The target is an imelysin family protein from Mesorhizobium, and the sequence used here may be just one domain of it. The binding site lies mostly on helices and mixes exposed hydrophobic side chains with polar and charged ones.

Target sequence: MGKAGRFAAQWASPGPDNPLYRDGSEAVTELMGAFINGLELVRDQRLKSFFGASPDEDKPKQAIYWRSGLTGAALAANLDGMNRLFQASNLGDALPKDERWIADSIEIQLVNGVAAAREASGPATEVLADSKRRAALEHFQLITSSLSNLFGTRLSGAFGLTAGFSSLDGD

The starting design is a helical minibinder of 85 residues: NDFVESLQKDIEELAEKVMEEMAEKGLIEDDDDVEEFLKKAKKEVKKEIKKNSKYRKLAEKYGDYFIEQVAQTAYEIWRERKAKQ

Predicted starting complex, target first:
Amino acid sequence: MGKAGRFAAQWASPGPDNPLYRDGSEAVTELMGAFINGLELVRDQRLKSFFGASPDEDKPKQAIYWRSGLTGAALAANLDGMNRLFQASNLGDALPKDERWIADSIEIQLVNGVAAAREASGPATEVLADSKRRAALEHFQLITSSLSNLFGTRLSGAFGLTAGFSSLDGD
Amino acid sequence: NDFVESLQKDIEELAEKVMEEMAEKGLIEDDDDVEEFLKKAKKEVKKEIKKNSKYRKLAEKYGDYFIEQVAQTAYEIWRERKAKQ
Repeated sequence: MGKAGRFAAQWASPGPDNPLYRDGSEAVTELMGAFINGLELVRDQRLKSFFGASPDEDKPKQAIYWRSGLTGAALAANLDGMNRLFQASNLGDALPKDERWIADSIEIQLVNGVAAAREASGPATEVLADSKRRAALEHFQLITSSLSNLFGTRLSGAFGLTAGFSSLDGD
Repeated sequence: NDFVESLQKDIEELAEKVMEEMAEKGLIEDDDDVEEFLKKAKKEVKKEIKKNSKYRKLAEKYGDYFIEQVAQTAYEIWRERKAKQ
């Protein structure tokens, strides 16, 4: 719906002028929540609304932009926005040296997810009927699950945050 | 779900094998950055896929996505083990 998106959108424009960055510890906690909630929105509301566990369960007319062929582009834009926010946050630089690989993994998976979503191009009915494009969405789903673990467990753990961020992503 | 968990387990299984093979072959350099590691790992993933029909089927279905995710997971395993030393 819009409530998690409104919170995440406020964090999607981070920078020295964003008031949520003025308090480092609270800003990190809120930013982490924005990433985790944003991934849940993408996975659980924007992907799973139309993408079933098997082709028999697909609901192509539930996809955002299903007629115009922009469903994959919308999913890609969601992860691309998260990548821009993650880079602007400088959270990777705040990690201890031996934990900075978590940031490397997050960036790589965001890039991979954008690419997978872009490969799922075309109207949702055609994407879901094409085995390669449907496999790209399966890959995208796997990537969002990996990202939920990377943010919710690994990155959050590195900053000492509570387990409340590692919700229903299958960890 | 079941799909994500099953695919993740297959990826983790192969990634552990690939990381161990790379270590045994002396292919892992402590100063490798993530891109250098992933380049080496993808080559080893392709070799391991040829040895096992289950992984060949996964690679046929998902193509480079499967290889990419196995290599990425091998990197994570390596970094976790290195951080504990």

The binder's first helix rests against the target's Glu138, Gln141 and Leu142, while its fourth runs from the target's Glu119 and His139 across to Trp101 and Arg154. Nothing here was tested at the bench: all structures and effects on binding are computed. Each round changes the parent sequence, meaning the best design so far, and is judged against it.

## Round 1: Positions 65 and 68

The variant with Tyr65 to Phe and Glu68 to Arg is predicted to bind far more strongly than the starting design. On the fourth helix, Tyr65 hydrogen-bonded to the target's Glu119 and packed against Ala136 and His139. Phe gives up the hydrogen bond and Ala136, but adds the target's Ala115 and Ala116, a nonpolar surface that plausibly suits a ring without a hydroxyl. Residue 68 only grazes the target's Asn112 before and after. Neither change can be credited alone, and both enter the parent sequence.

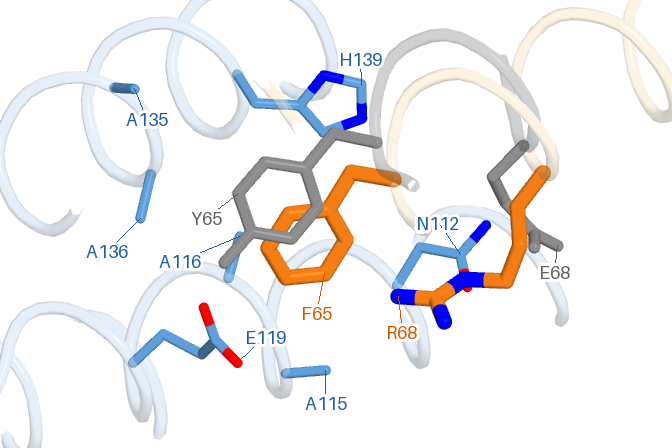
Tyr65 to Phe and Glu68 to Arg near the target's Asn112, Ala115, Ala116, Glu119 and His139, with old side chains gray, new ones orange and target residues blue. In every panel, a dashed line is a polar contact in that particular model; the text counts only contacts that most of the models share.

## Round 2: Position 69

With Gln69 changed to Ser, the modelled complex weakens. Gln69 reaches from the fourth helix to hydrogen-bond with the target's Gln109 and lie against His139 and Leu142. Ser is also polar, but appears too short for the job, managing only a brush with His139. Gln stays.

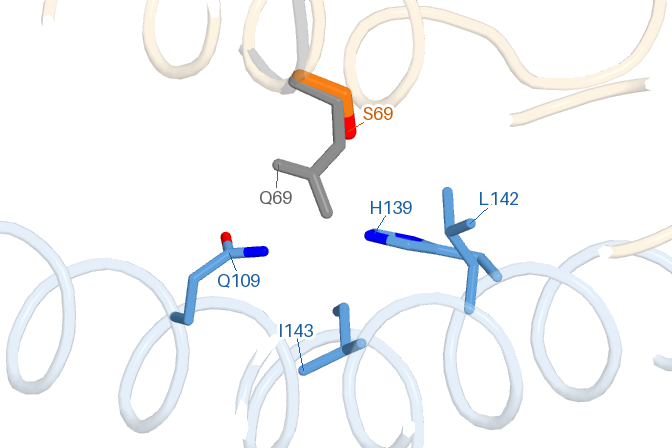
Gln69 to Ser beside the target's Gln109, His139 and Leu142.

## Round 3: Positions 75 and 80

Tyr75 to Lys with Glu80 to Asp is predicted to lower affinity sharply. Both residues sit late in the fourth helix, against the target's Trp101. Lys hardly reaches that ring, and the shorter Asp keeps the salt bridge to the target's Arg154 but loses the packing against both residues. Uncovering a large aromatic surface is a likely cost, and the pair is discarded.

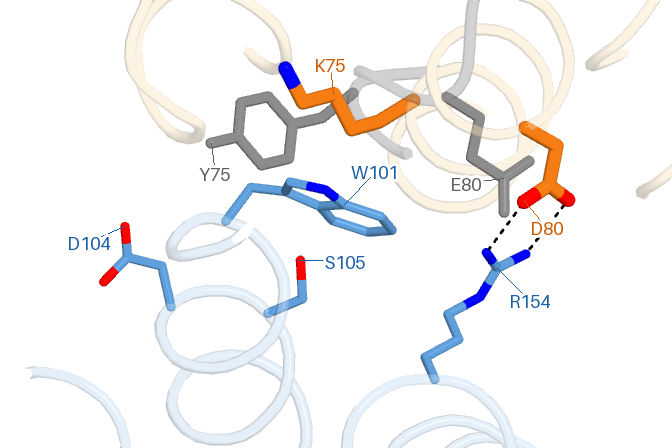
Tyr75 to Lys and Glu80 to Asp around the target's Trp101 and Arg154.

## Round 4: Positions 4 and 65

The binder takes Val4 to Asp and Phe65 to Gln, and its predicted binding suffers. On the first helix, Asp gains a hydrogen bond to the target's Gln141 but loses Val's contact with Leu142. Gln65 bonds to the backbone of the target's Asn112 while leaving Ala115 and Glu119. Both trade nonpolar packing for hydrogen bonds, which may not repay the cost of pulling polar groups out of water. Neither is kept.

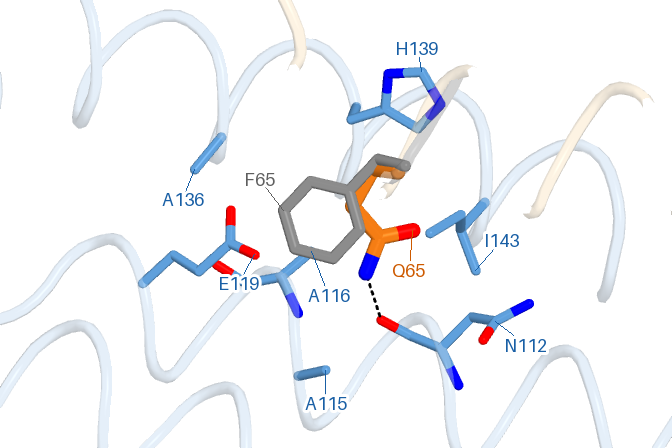
Phe65 to Gln among the target's Asn112, Ala115, Ala116, Glu119 and His139.

## Round 5: Positions 3 and 65

For Phe3 to Pro with Phe65 to Leu, computed binding is stronger than the parent's. Leu retains the target's Ala115, Ala116 and His139, and exchanges Glu119 for Asn112, so this patch does not seem to need an aromatic ring. Pro, often comfortable at the start of a helix, keeps the target's Glu138 and lets go of Gln141. The gain belongs to the pair, and both carry forward.

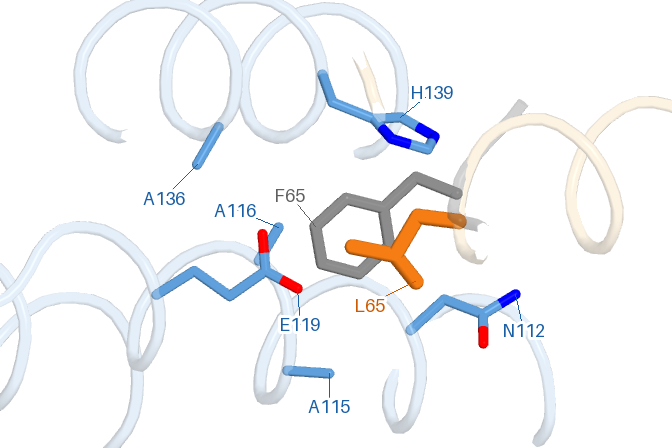
Phe65 to Leu against the target's Asn112, Ala115, Ala116 and His139.

## Round 6: Positions 4 and 76

Val4 to Leu and Glu76 to Ser together loosen the predicted complex. Leu still meets the target's Gln141 and Leu142 but loses Glu138, and the binder's Pro3 and Ile11 also lose contacts, hinting that the larger side chain unsettles the first helix. Ser76 stays against the target's Trp101 and adds a hydrogen bond to Ser105. Either change could be responsible, and both are dropped.

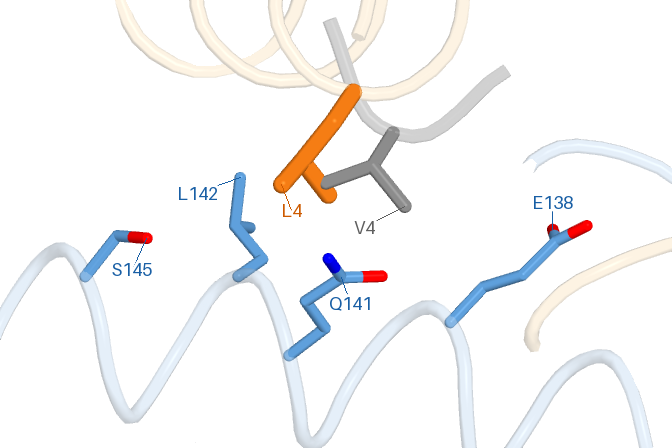
Val4 to Leu near the target's Glu138, Gln141 and Leu142.

## Round 7: Positions 66 and 80

Phe66 to Leu with Glu80 to Trp is expected to preserve affinity. Residue 66, on the fourth helix, only skims the target's His139 in either form. Trp80 forfeits the salt bridge to the target's Arg154 and the packing on Trp101, so those contacts look dispensable. That points toward Tyr75 as the costlier loss in round 3, though it does not prove it. The parent stands.

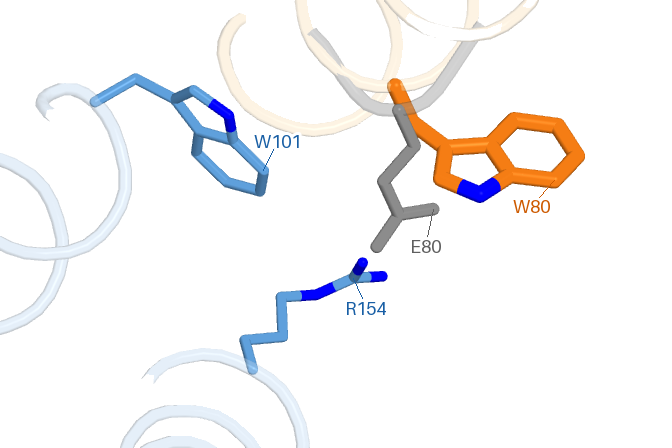
Glu80 to Trp beside the target's Trp101 and Arg154.

## Round 8: Positions 28 and 30

Changing Ile28 to Leu and Asp30 to Glu has no net effect on predicted binding. These are conservative swaps in a binder loop that makes no lasting contact with the target before or after. Neither is adopted.

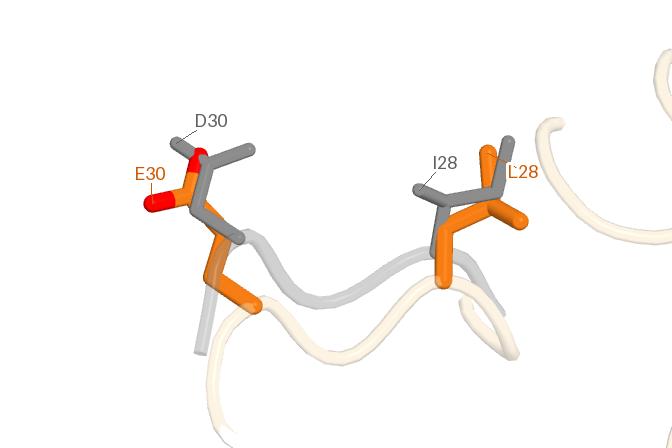
Ile28 to Leu and Asp30 to Glu, with no target residue close enough to draw.

## Round 9: Position 79

The Arg79 to Leu variant is modelled as binding far more weakly than the parent. Near the end of the fourth helix, Arg lies against the target's Trp101 and hydrogen-bonds to the backbone of Asp98 in a loop. Leu keeps the ring contact but cannot make that bond, and the binder's Ile11 also comes off the target's Leu142. The lost bond may contribute, though contacts alone may not explain so large a drop. Arg remains.

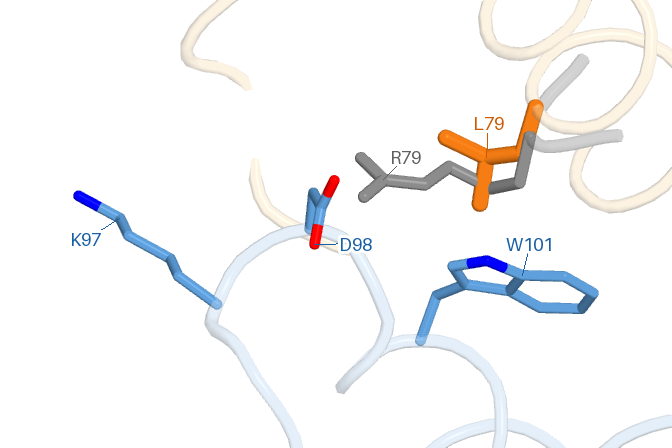
Arg79 to Leu near the target's Asp98 and Trp101.

## Round 10: Positions 62 and 76

With Tyr62 to His and Glu76 to Phe, the computed complex holds about as well as before. On the third helix, residue 62 keeps the target's Ala135 and moves its hydrogen bond from Glu138 to His139. Phe76 adds the target's Arg154 to its Trp101 contact, while the binder's Pro3, Ile11 and Gln72 each lose some packing. Gains and losses may cancel, and the parent is retained.

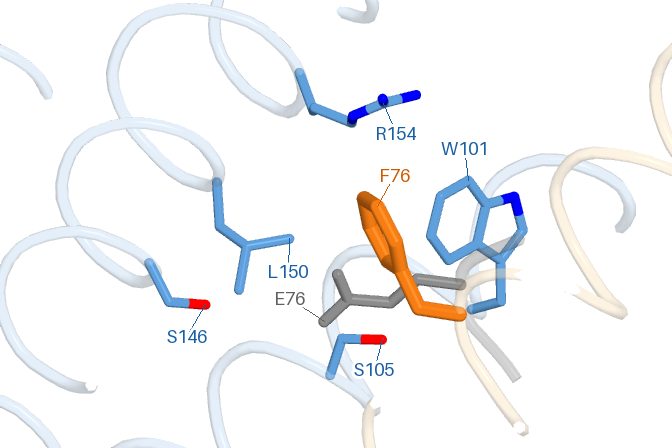
Glu76 to Phe near the target's Trp101 and Arg154.

## Round 11: Position 68

Arg68 to Lys is predicted to leave affinity where it was. Both side chains are long and positive, and both make only glancing contact with the target's Asn112, so little changes at the interface. Arg stays.

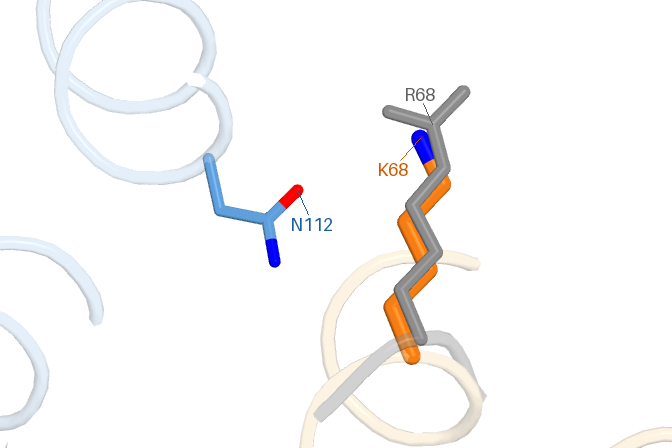
Arg68 to Lys beside the target's Asn112.

## Round 12: Position 61

The binder's Lys61 becomes Tyr, with no net change in expected binding. This third-helix residue packs against the target's Ala135 either way. It loses a salt bridge to the target's Glu138 and gains a hydrogen bond from its own backbone to Lys132, apparently an even trade. Lys is kept.

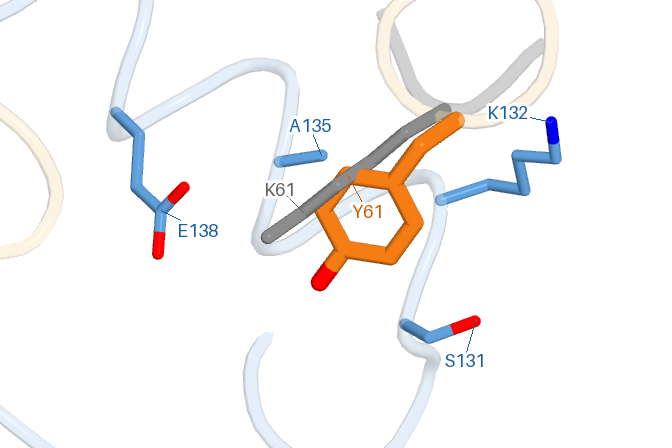
Lys61 to Tyr near the target's Lys132, Ala135 and Glu138.

## Round 13: Position 72

For Gln72 to Ala, predicted binding is stronger than the parent's. Gln, midway along the fourth helix, hydrogen-bonded to the target's Ser105 and pressed against Ile108 and Gln109, whereas Ala only lightly touches Ile108, Gln109 and Asn112. The new contacts come from other binder residues: Arg68 packs against the target's Asn112, Gln69 hydrogen-bonds to it, and Leu7 reaches His139. A small, helix-favoring side chain may let the whole helix seat better. Ala72 joins the parent sequence.

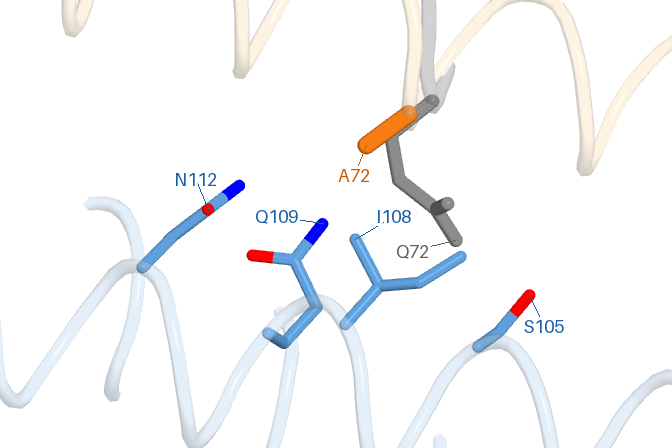
Gln72 to Ala facing the target's Ser105, Ile108, Gln109 and Asn112.

## Round 14: Positions 75 and 82

Under Tyr75 to Phe and Lys82 to Arg, the modelled complex is about as strong as before. Phe loses Tyr's hydrogen bond to the target's Asp104, but still covers Trp101 and Asp104 and adds Ile108. Residue 82, near the binder's end, has no stable target contact in either form. The parent is unchanged.

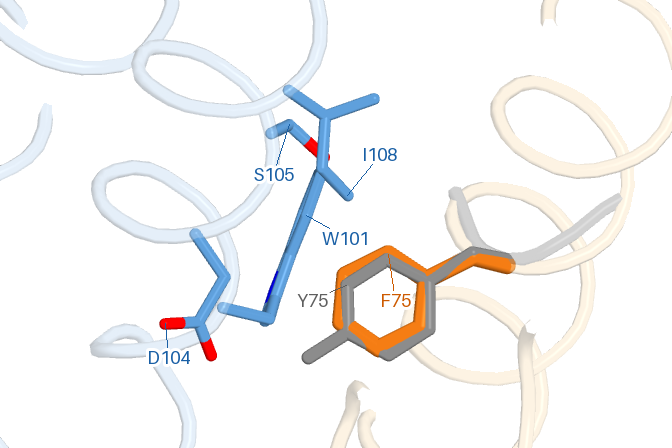
Tyr75 to Phe against the target's Trp101, Asp104 and Ile108.

## Round 15: Positions 8 and 16

Gln8 to Lys with Glu16 to Gln comes out neutral for predicted affinity. Both sit on the first helix. Lys rests on the target's Leu142 as Gln did, probably through the hydrocarbon stretch they share, and residue 16 stays clear of the target. Neither carries forward.

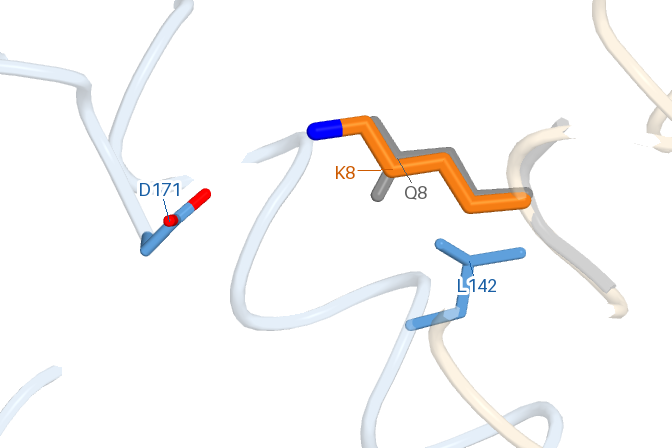
Gln8 to Lys beside the target's Leu142.

## Round 16: Position 17

Replacing Lys17 with Ile makes no appreciable difference to computed binding. This first-helix position has no persistent contact with the target, so the added hydrophobic surface finds no partner there. Lys stays.

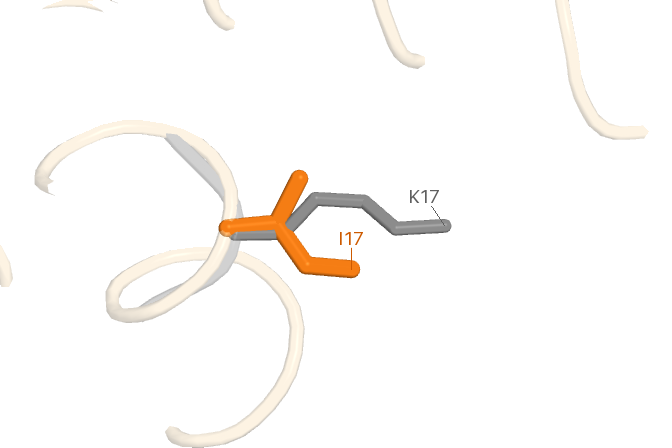
Lys17 to Ile, with no target residue near enough to show.

## Round 17: Position 79

The Arg79 to Gly variant is predicted to bind on par with the parent. Packing against the target's Trp101 gives way to a hydrogen bond from the binder's backbone to that residue. In this parent, Arg79 already lacks the Asp98 bond it made in round 9. Arg is evidently not essential here, so the earlier drop may reflect Leu itself or the different parent. Gly is not adopted.

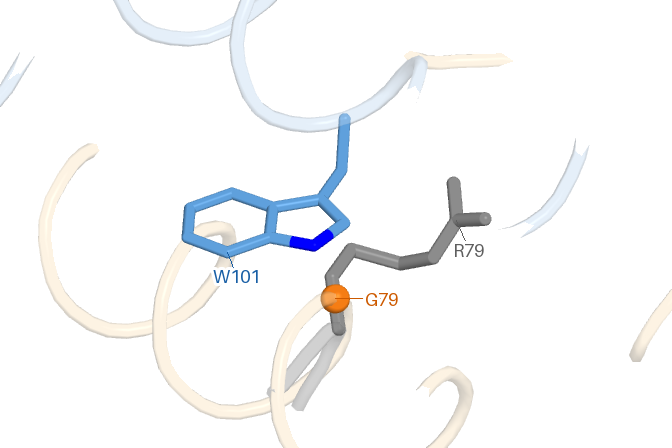
Arg79 to Gly beside the target's Trp101.

## Round 18: Position 75

With Tyr75 to Phe on its own, the predicted complex keeps its strength. As in round 14, the hydrogen bond to the target's Asp104 disappears, the ring stays against Trp101 and Asp104, and Ile108 is added. The ring seems to matter more than its hydroxyl. Tyr remains.

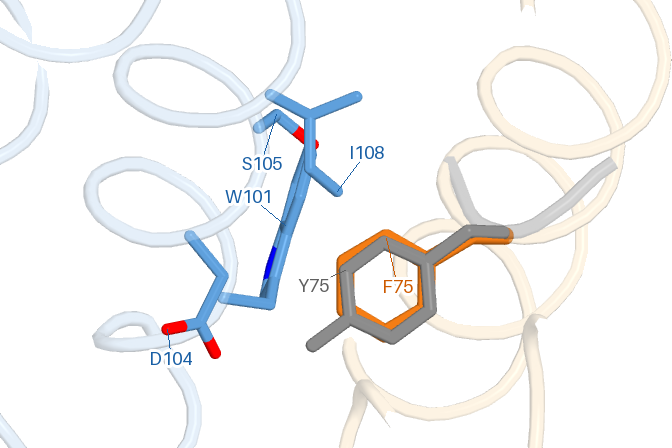
Tyr75 to Phe among the target's Trp101, Asp104 and Ile108.

## What the target wants

The best design is the one from round 13, carrying Phe3 to Pro, Tyr65 to Leu, Glu68 to Arg and Gln72 to Ala. It is predicted to bind far better than the start, with a confidently modelled interface.

Final sequence: NDPVESLQKDIEELAEKVMEEMAEKGLIEDDDDVEEFLKKAKKEVKKEIKKNSKYRKLAEKYGDLFIRQVAATAYEIWRERKAKQ

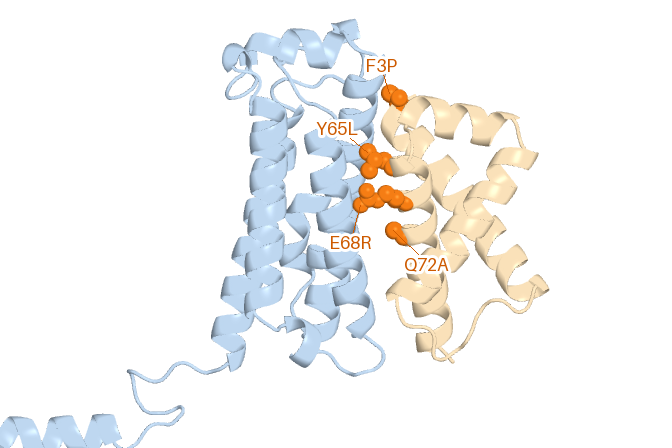
The final complex, with the target pale blue, the binder pale orange and the side chains that differ from the start as orange spheres.

The predictions favor a binder whose fourth helix carries most of the interface. Position 65 appears to want a nonpolar side chain such as Leu over the target's Ala115, Ala116 and His139, although it was only changed in pairs. Single changes give firmer evidence for the reach of Gln at 69, toward the target's Gln109, and for a small Ala at 72. Position 75 does equally well with Tyr or Phe against the target's Trp101, and 68 accepts Arg or Lys.

On the first helix, the binder's Val4, Leu7, Gln8 and Ile11 surround the target's Leu142, and both variants that replaced Val4 fared worse. The predictions argue against shortening Gln69 or putting Leu at 79 and, less directly, against Gln at 65 or Lys at 75. They offer little reward for changes away from the interface, and neither salt bridge, from Lys61 or Glu80, looks essential. Overall, they favor side chains that fit the surface closely over ones that merely add a hydrogen bond.